Changing a minibinder against a Panacea domain-containing protein

The target is a Panacea domain-containing protein from an unclassified Arthrobacter.

Target sequence: MANVHDVAAYIISRSGNMSTMKLQKLCYYSQGWHLAWEGKPLFGADIEAWRLGPVVRSLYSHHRRRVSVDVWPQGDGSKLNPVERSVIDDVLLTYGGMSGLQLSELTHQERPWLKARGKARPSDSSSEVIPVSDIKEHFVEIAAQENGNDELLNWL

Starting binder sequence: DFEEIKKMLANSKSPEEFAEKVKEKYPDIDDDMIKSIVAEAKKPGKSPSEKAANILFLLEQEEQ

Modelled complex:
Amino acid sequence: MANVHDVAAYIISRSGNMSTMKLQKLCYYSQGWHLAWEGKPLFGADIEAWRLGPVVRSLYSHHRRRVSVDVWPQGDGSKLNPVERSVIDDVLLTYGGMSGLQLSELTHQERPWLKARGKARPSDSSSEVIPVSDIKEHFVEIAAQENGNDELLNWL
Amino acid sequence: DFEEIKKMLANSKSPEEFAEKVKEKYPDIDDDMIKSIVAEAKKPGKSPSEKAANILFLLEQEEQ
Repeated sequence: MANVHDVAAYIISRSGNMSTMKLQKLCYYSQGWHLAWEGKPLFGADIEAWRLGPVVRSLYSHHRRRVSVDVWPQGDGSKLNPVERSVIDDVLLTYGGMSGLQLSELTHQERPWLKARGKARPSDSSSEVIPVSDIKEHFVEIAAQENGNDELLNWL
Repeated sequence: DFEEIKKMLANSKSPEEFAEKVKEKYPDIDDDMIKSIVAEAKKPGKSPSEKAANILFLLEQEEQ
């Protein structure tokens, strides 16, 4: 299991300067696809259902009051193993061209965030934890639909 | 909220006017946060929607 700070450092090292919102969403999608492809979490840090989409709280404390980042001194991407890097690289290929706002809007359409928000309105503040099981279920279903691969569904 | 921040951006004639509206809306906001918000508002090459989202994300961090 990787340290989420090493994941963040890797993402920034591959993509360059980005918004803190985009960094947060790319970490979320990395966790989701790692759950779908490897059957286990990429990182252990909690993800919360904030107003503008999923947020890794432990990352947020290190980018407070910043809109963008170009380096993540808290992590070292070279500590990731080849499988972890491969998953993140594929996430960057799929989502890395989208803005933080576009990624935020995408997460608003997806069950893990919607379910954790519960009855909260879109403008309501919330820090509810998004269960890892709900993240896994969603991304396994997407992976199976996109690839037509019934083998992935057996991981549920 | 996002639509409110978008309106504040659209209705401001200058970064200084935007800063005053933010201070009115958030009277306890500190100077460093105002500087971050104004810097985002000034950035070229970003849509008003993207700026508003980034500003709302900064403000949400203060609520947490």

All structures and binding outcomes here come from computational prediction, and none has been measured.

What does D30M+N54S+Q61F do to the starting binder, our first reference? Binder D30 forms a salt bridge with target R65, while N54 rests against target V67 and Q61 against target Y60. Predicted affinity is far lower, and the reference stays. The variant has no reliable bound position. The lost charge or the bulky new ring could be responsible, but this trial cannot separate the changes.

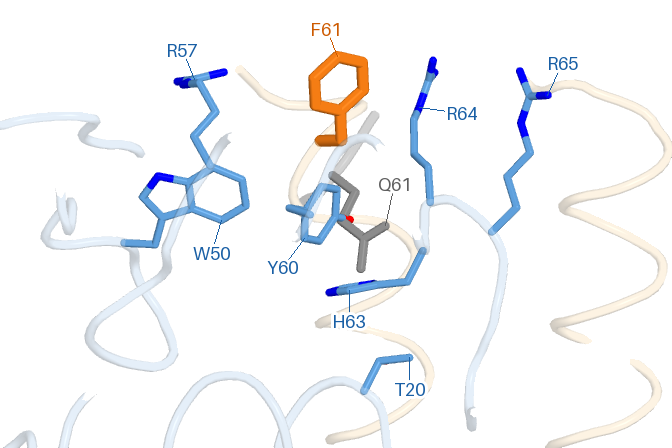
Q61F with target Y60, H63 and R64 among its neighbours; close-ups show the old side chain in gray, the new in orange and target residues in blue. These views use one predicted model apiece and draw its polar contacts as dashes; the discussion ignores those that don't recur across predictions.

Can I55V matter, when binder I55 in helix 4 makes no consistent contact with the target? Predicted binding is improved, and this variant becomes the reference. The valine is no more engaged, but binder F57 now lies against target Y60 and forms a backbone hydrogen bond with it, while some other contacts, including F57 with target W50, disappear. The smaller side chain may let the helix settle differently.

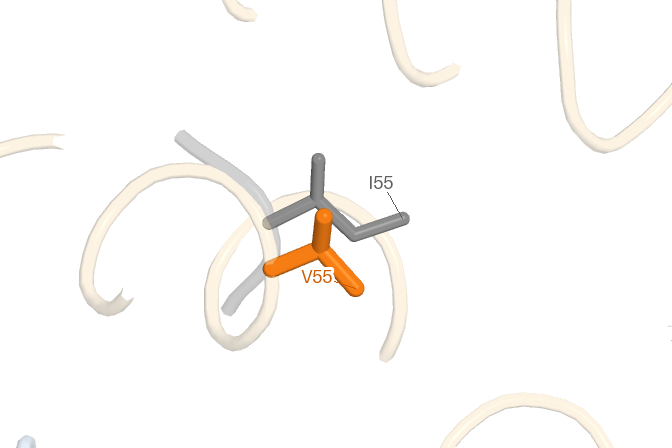
I55V, with no target residue near enough to draw.

What follows from A53G, which removes a helix 4 methyl group resting on target L101? Predicted binding is essentially unchanged, so the reference is kept. Glycine only grazes target M21, L52 and L101, and binder E60 gains contact with L52 as F57 loses target Y60. The methyl group appears dispensable.

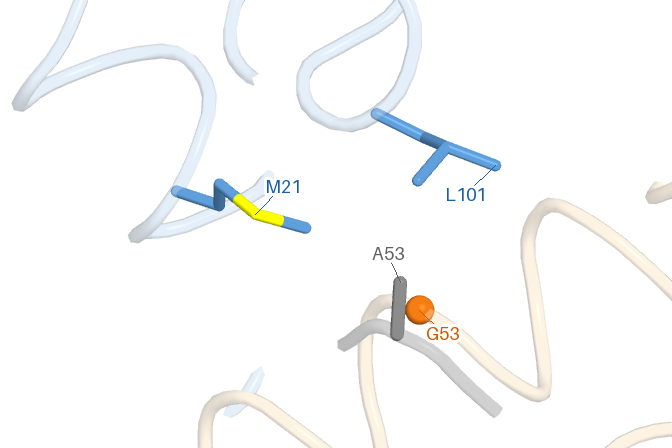
A53G beside target M21 and L101.

How does L58Y fare? Binder L58, in helix 4, lies along the target loop of R65, R66 and V67, and has a backbone hydrogen bond with target Y60. Predicted affinity decreases sharply, and the leucine stays. No convincing complex emerges, possibly because a rigid aromatic ring fits this loop less well than a compact aliphatic side chain.

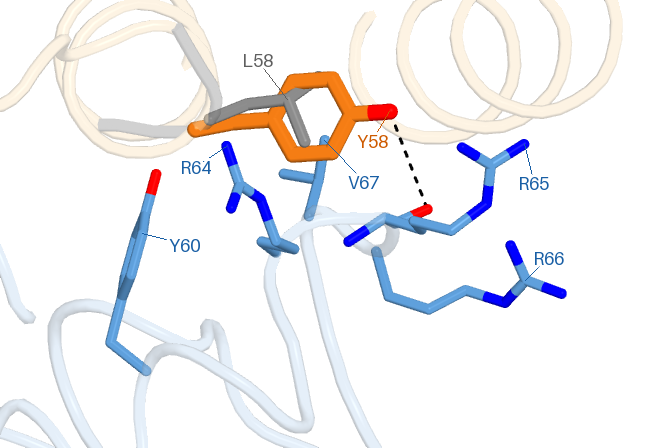
L58Y with target Y60 and R64 to V67.

What happens with E62W, where the binder's helix 4 glutamate forms a salt bridge with target R64? The variant is a much poorer predicted binder and is dropped. Its placement on the target is uncertain. Tryptophan removes a negative charge and adds bulk beside an arginine-rich loop, and either could explain the result.

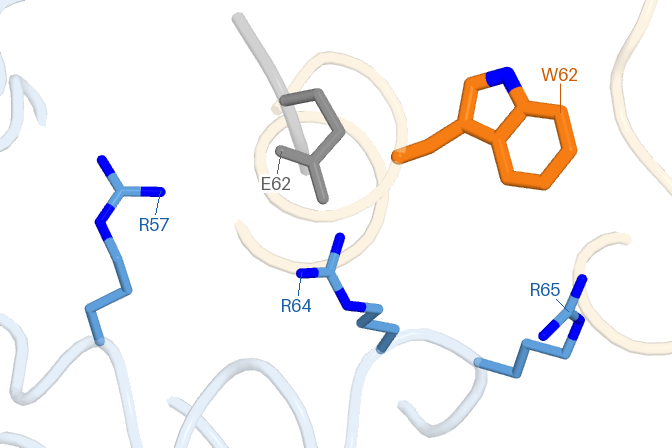
E62W laid onto the earlier design's pose, with target R57, R64 and R65.

And E50S, which shortens a binder glutamate in helix 4 that touches target S99? Predicted binding is greatly reduced, leaving the reference in place. The model finds no dependable binding arrangement. So modest a contact hardly explains this, though the glutamate's charge may matter.

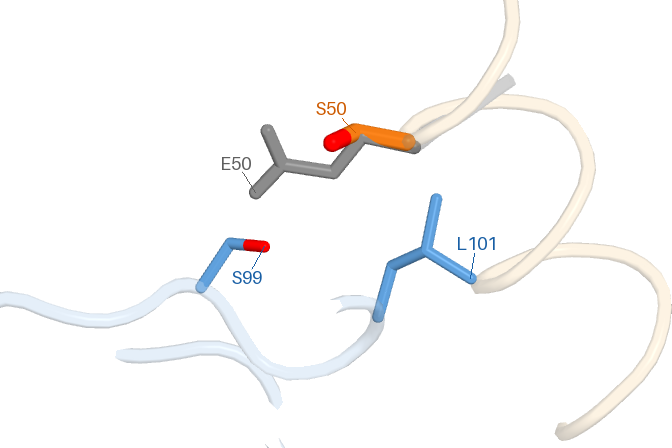
E50S near target S99 and L101.

Does D32E make a difference, given that binder D32 in helix 3 only brushes target R65? Predicted affinity increases, and D32E joins I55V in the reference. The glutamate now lies against R65. Its extra methylene probably supplies the reach, while keeping a negative charge near the arginine.

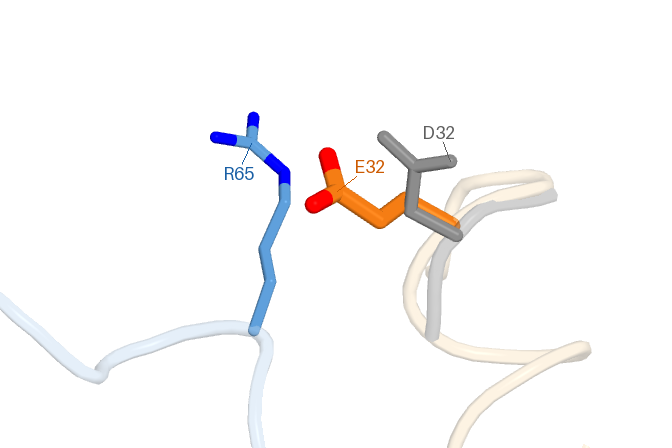
D32E beside target R65.

What about L58F, at the binder leucine that meets target R65 to V67 and bonds through the backbone to Y60? Predicted affinity is much lower, so the change is discarded. Phenylalanine touches target R64 to V67, but the Y60 bond is gone. Binder D30 and E32 lose their packing with R65, and the hydrogen bond from binder S36 moves from the R65 backbone to that of V67. Since tyrosine also fares badly, the ring itself seems to disturb the fit.

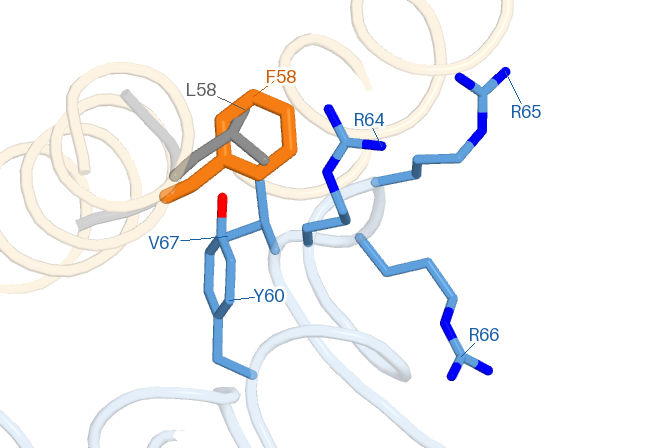
L58F with target Y60 and R64 to V67.

How does E50D+L56V+E60K, all in helix 4, compare with the reference? Binder E50 now just skims target S99 and L101, L56 rests on target L52, and E60 lies against target W50 and R51, forming a salt bridge with R51. Predicted binding is reduced, and none of these changes is kept. D50 hydrogen-bonds to S99 and V56 still meets L52, but K60 puts a positive charge next to R51. Repulsion is a plausible cause, although it is not tested alone.

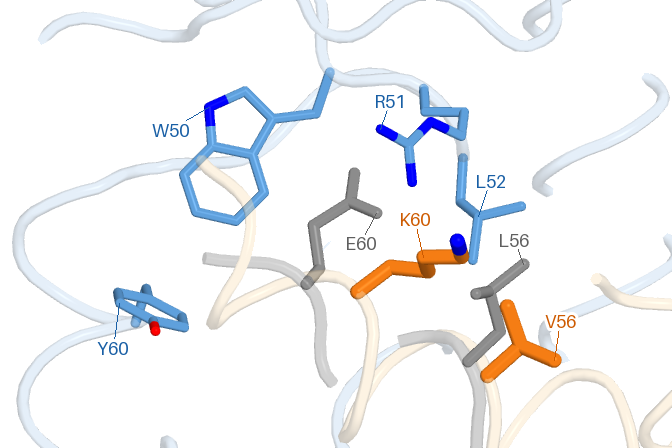
E60K and L56V with target W50, R51, L52 and Y60.

What is the effect of L56A, which trims the binder leucine lying on target L52? Predicted affinity is about the same, and the reference stands. Alanine scarcely reaches L52, while binder E50 regains contact with target S99. The leucine's hydrophobic contact seems to contribute little.

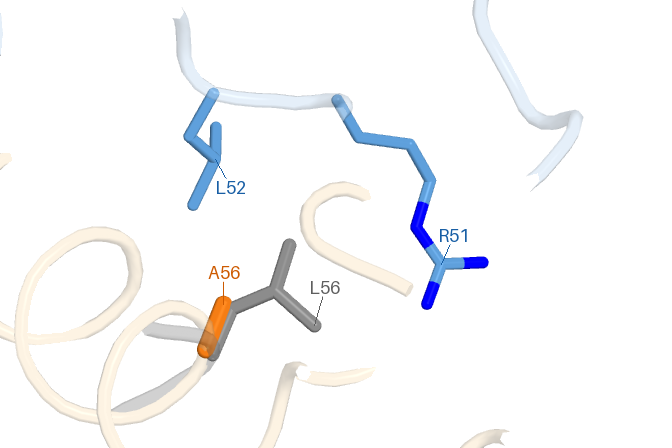
L56A near target R51 and L52.

Where does E63S lead, when binder E63 at the end of helix 4 has only a glancing contact with target S125? Predicted binding is comparable, so the glutamate remains. Serine lightly touches target R57 and S127, and binder E62 forms a salt bridge with target R64. This peripheral position appears not to need its charge.

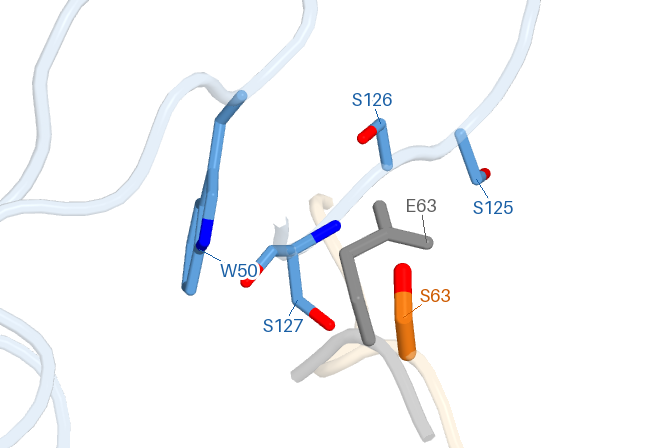
E63S with target W50 and S125 to S127.

What does E50I do, placing a hydrophobic side chain where binder E50 grazes target S99 and L101? Predicted affinity falls steeply, and the reference holds. As with serine, no trustworthy complex is found, whereas the variant containing aspartate keeps one. That pattern suggests a role for negative charge here, though the contacts do not show why.

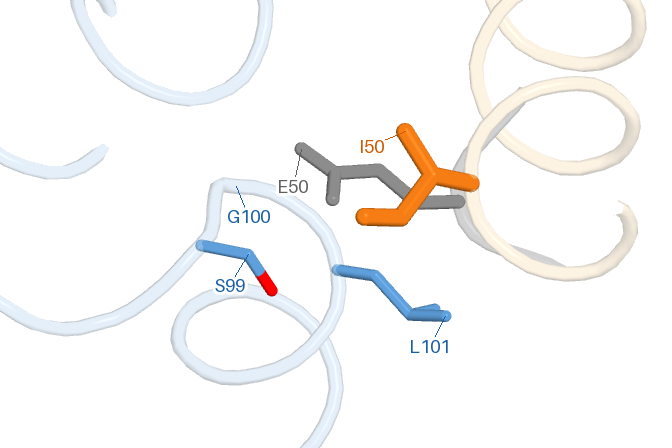
E50I near target S99, G100 and L101.

What comes of K7E+A39E+Q61G? Binder K7 in helix 1 and A39 in helix 3 have no lasting target contacts, and Q61 in helix 4 now only brushes target W50 and R64. Predicted affinity is higher, and all three changes enter the reference. G61 forms backbone hydrogen bonds with target Y60 and R64. Binder E62 pairs with R64, and binder Q64 gains target W50 and R57, although F57 loses target H63. Glycine may allow a closer approach, and the new glutamates, though not in steady contact, may suit this positively charged site. No single change can be credited.

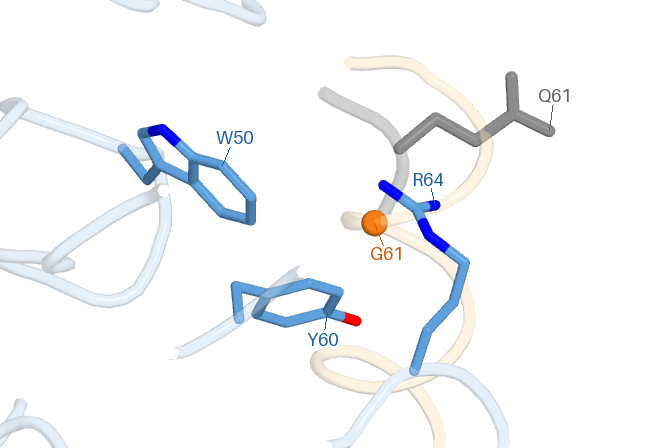
Q61G with target W50, Y60 and R64.

How does the binder respond to L56D+F57V+E62D in helix 4? Its L56 touches target L52, and its E62 forms the salt bridge with target R64. Its F57 nestles among target T20, M21, Q24, L52, V55 and Y60, with a backbone hydrogen bond to Y60. Predicted binding is severely reduced, and the set is dropped. No bound position can be assigned with confidence. Valine probably leaves the largely hydrophobic pocket underfilled, but a charge beside L52 or a shorter reach toward R64 could also contribute.

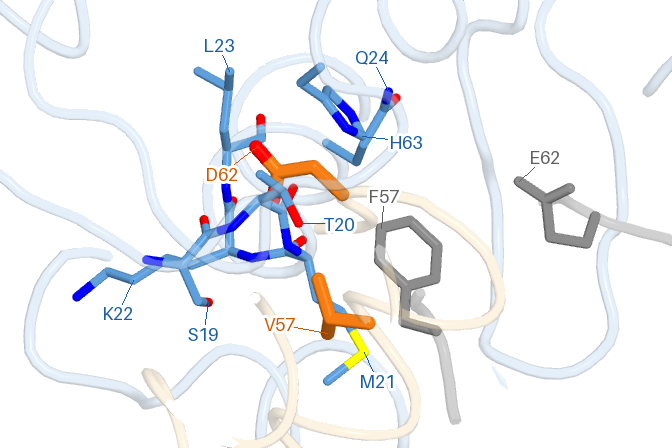
F57V and E62D laid onto the earlier design's pose, with target S19 to Q24 and H63.

Does S12A, in a binder loop with no regular target contact, have any effect? Predicted binding is effectively unchanged, and the reference is retained. Alanine also stays clear of the target, which likely explains the tolerance.

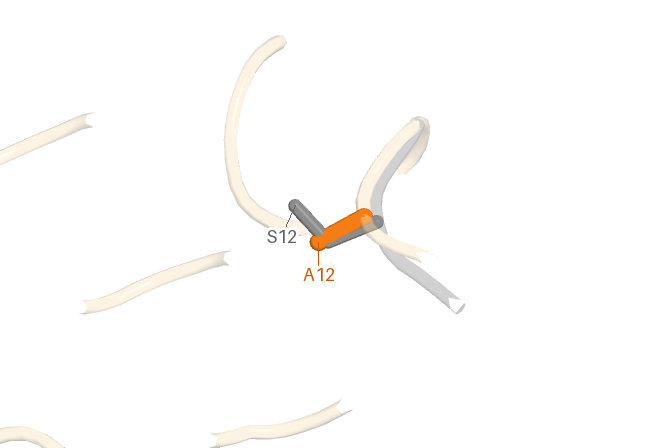
S12A, with no target residue within drawing range.

What results from E32P+N54F+Q64A? Binder E32 lies against target R65, and N54 skims target S19, M21 and V67. The binder's terminal Q64 rests on target W50 and hydrogen-bonds to target R57 and S125. This is a far poorer predicted binder, so the reference continues. F54 settles against S19 and M21, but P32 hardly reaches R65 and A64 keeps only a faint contact with R57. Lost polar contacts, proline's strain on helix 3 or crowding by the ring could each be involved.

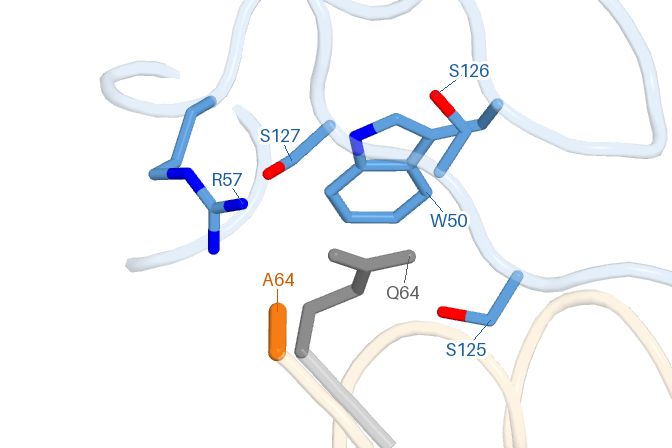
Q64A with target W50, R57 and S125 to S127.

How about E40R+G61L+E62S? Binder E40 in helix 3 touches target V67, G61 has backbone bonds with target Y60 and R64, and E62 pairs with R64. Predicted affinity decreases greatly, and nothing is carried forward. The model cannot place the binder reliably. The set makes the binder more positive near target arginines and adds bulk where the backbone approaches closely; both are possible causes.

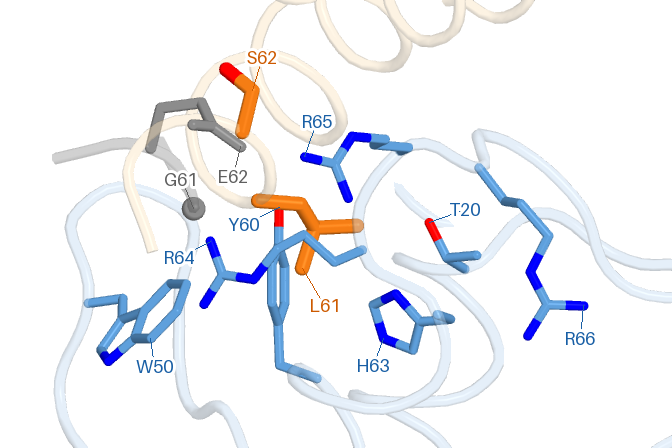
G61L and E62S laid onto the earlier design's pose, with target Y60 and H63 to R66 among the residues drawn.

What does E32Q+E50A+L58F bring? Binder E32 meets target R65, E50 grazes target S99 and L101, and L58 lies along target R65 to V67 with its backbone bond to Y60. Predicted affinity is far lower, and the reference is unaltered. There is no credible complex to inspect. L58F alone causes a large predicted loss, so it may be enough here, though removing the acidic groups could add to it.

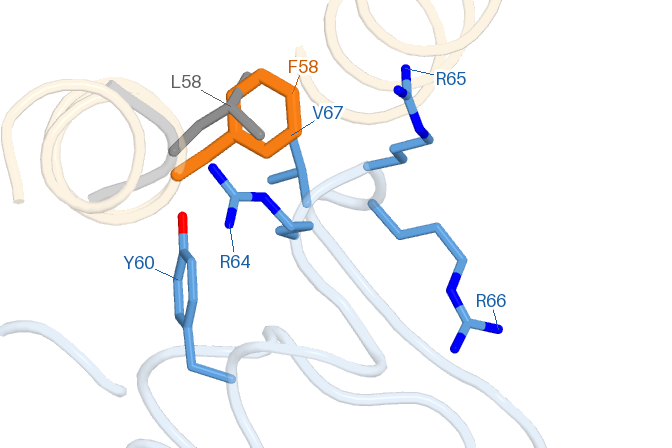
L58F with target Y60 and the loop from R64 to V67.

The best design overall carries K7E+D32E+A39E+I55V+Q61G. It is a far better predicted binder than the start, and its interface is modelled with confidence.

Final binder sequence: DFEEIKEMLANSKSPEEFAEKVKEKYPDIDDEMIKSIVEEAKKPGKSPSEKAANVLFLLEGEEQ

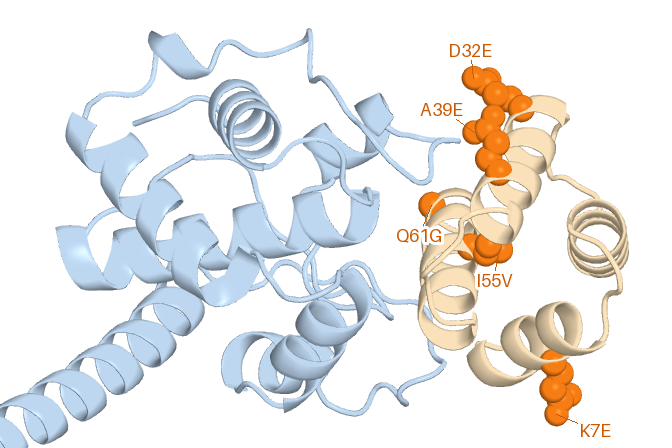
The final complex, with the target in pale blue, the binder in pale orange and side chains that differ from the start as orange spheres.

What does this target want from a binder? The predictions favor a helix with a hydrophobic centre and acidic surroundings. Binder F57 fills the pocket around target M21, L52, V55 and Y60, although it is never changed alone. Binder position 58 favors leucine over aromatic rings against target R65 to V67. Valine is preferred to isoleucine at binder position 55, and glycine at 61 allows backbone bonds to target Y60 and R64, with its benefit seen only in combination.

Around this centre, the predictions favor binder D30 and E32 beside target R65, E62 facing target R64, E60 beside target R51, and glutamate at binder position 50. Binder M33 and S36 also hold R65, and binder Q64 offers hydrogen bonds to target R57 and S125. Binder positions 12, 53, 56 and 63 each tolerate a smaller side chain. The predictions argue against rings at 58, tryptophan at 62 and neutral residues at 50 and, less certainly, against bulk at 61 or positive charge facing the target's arginines.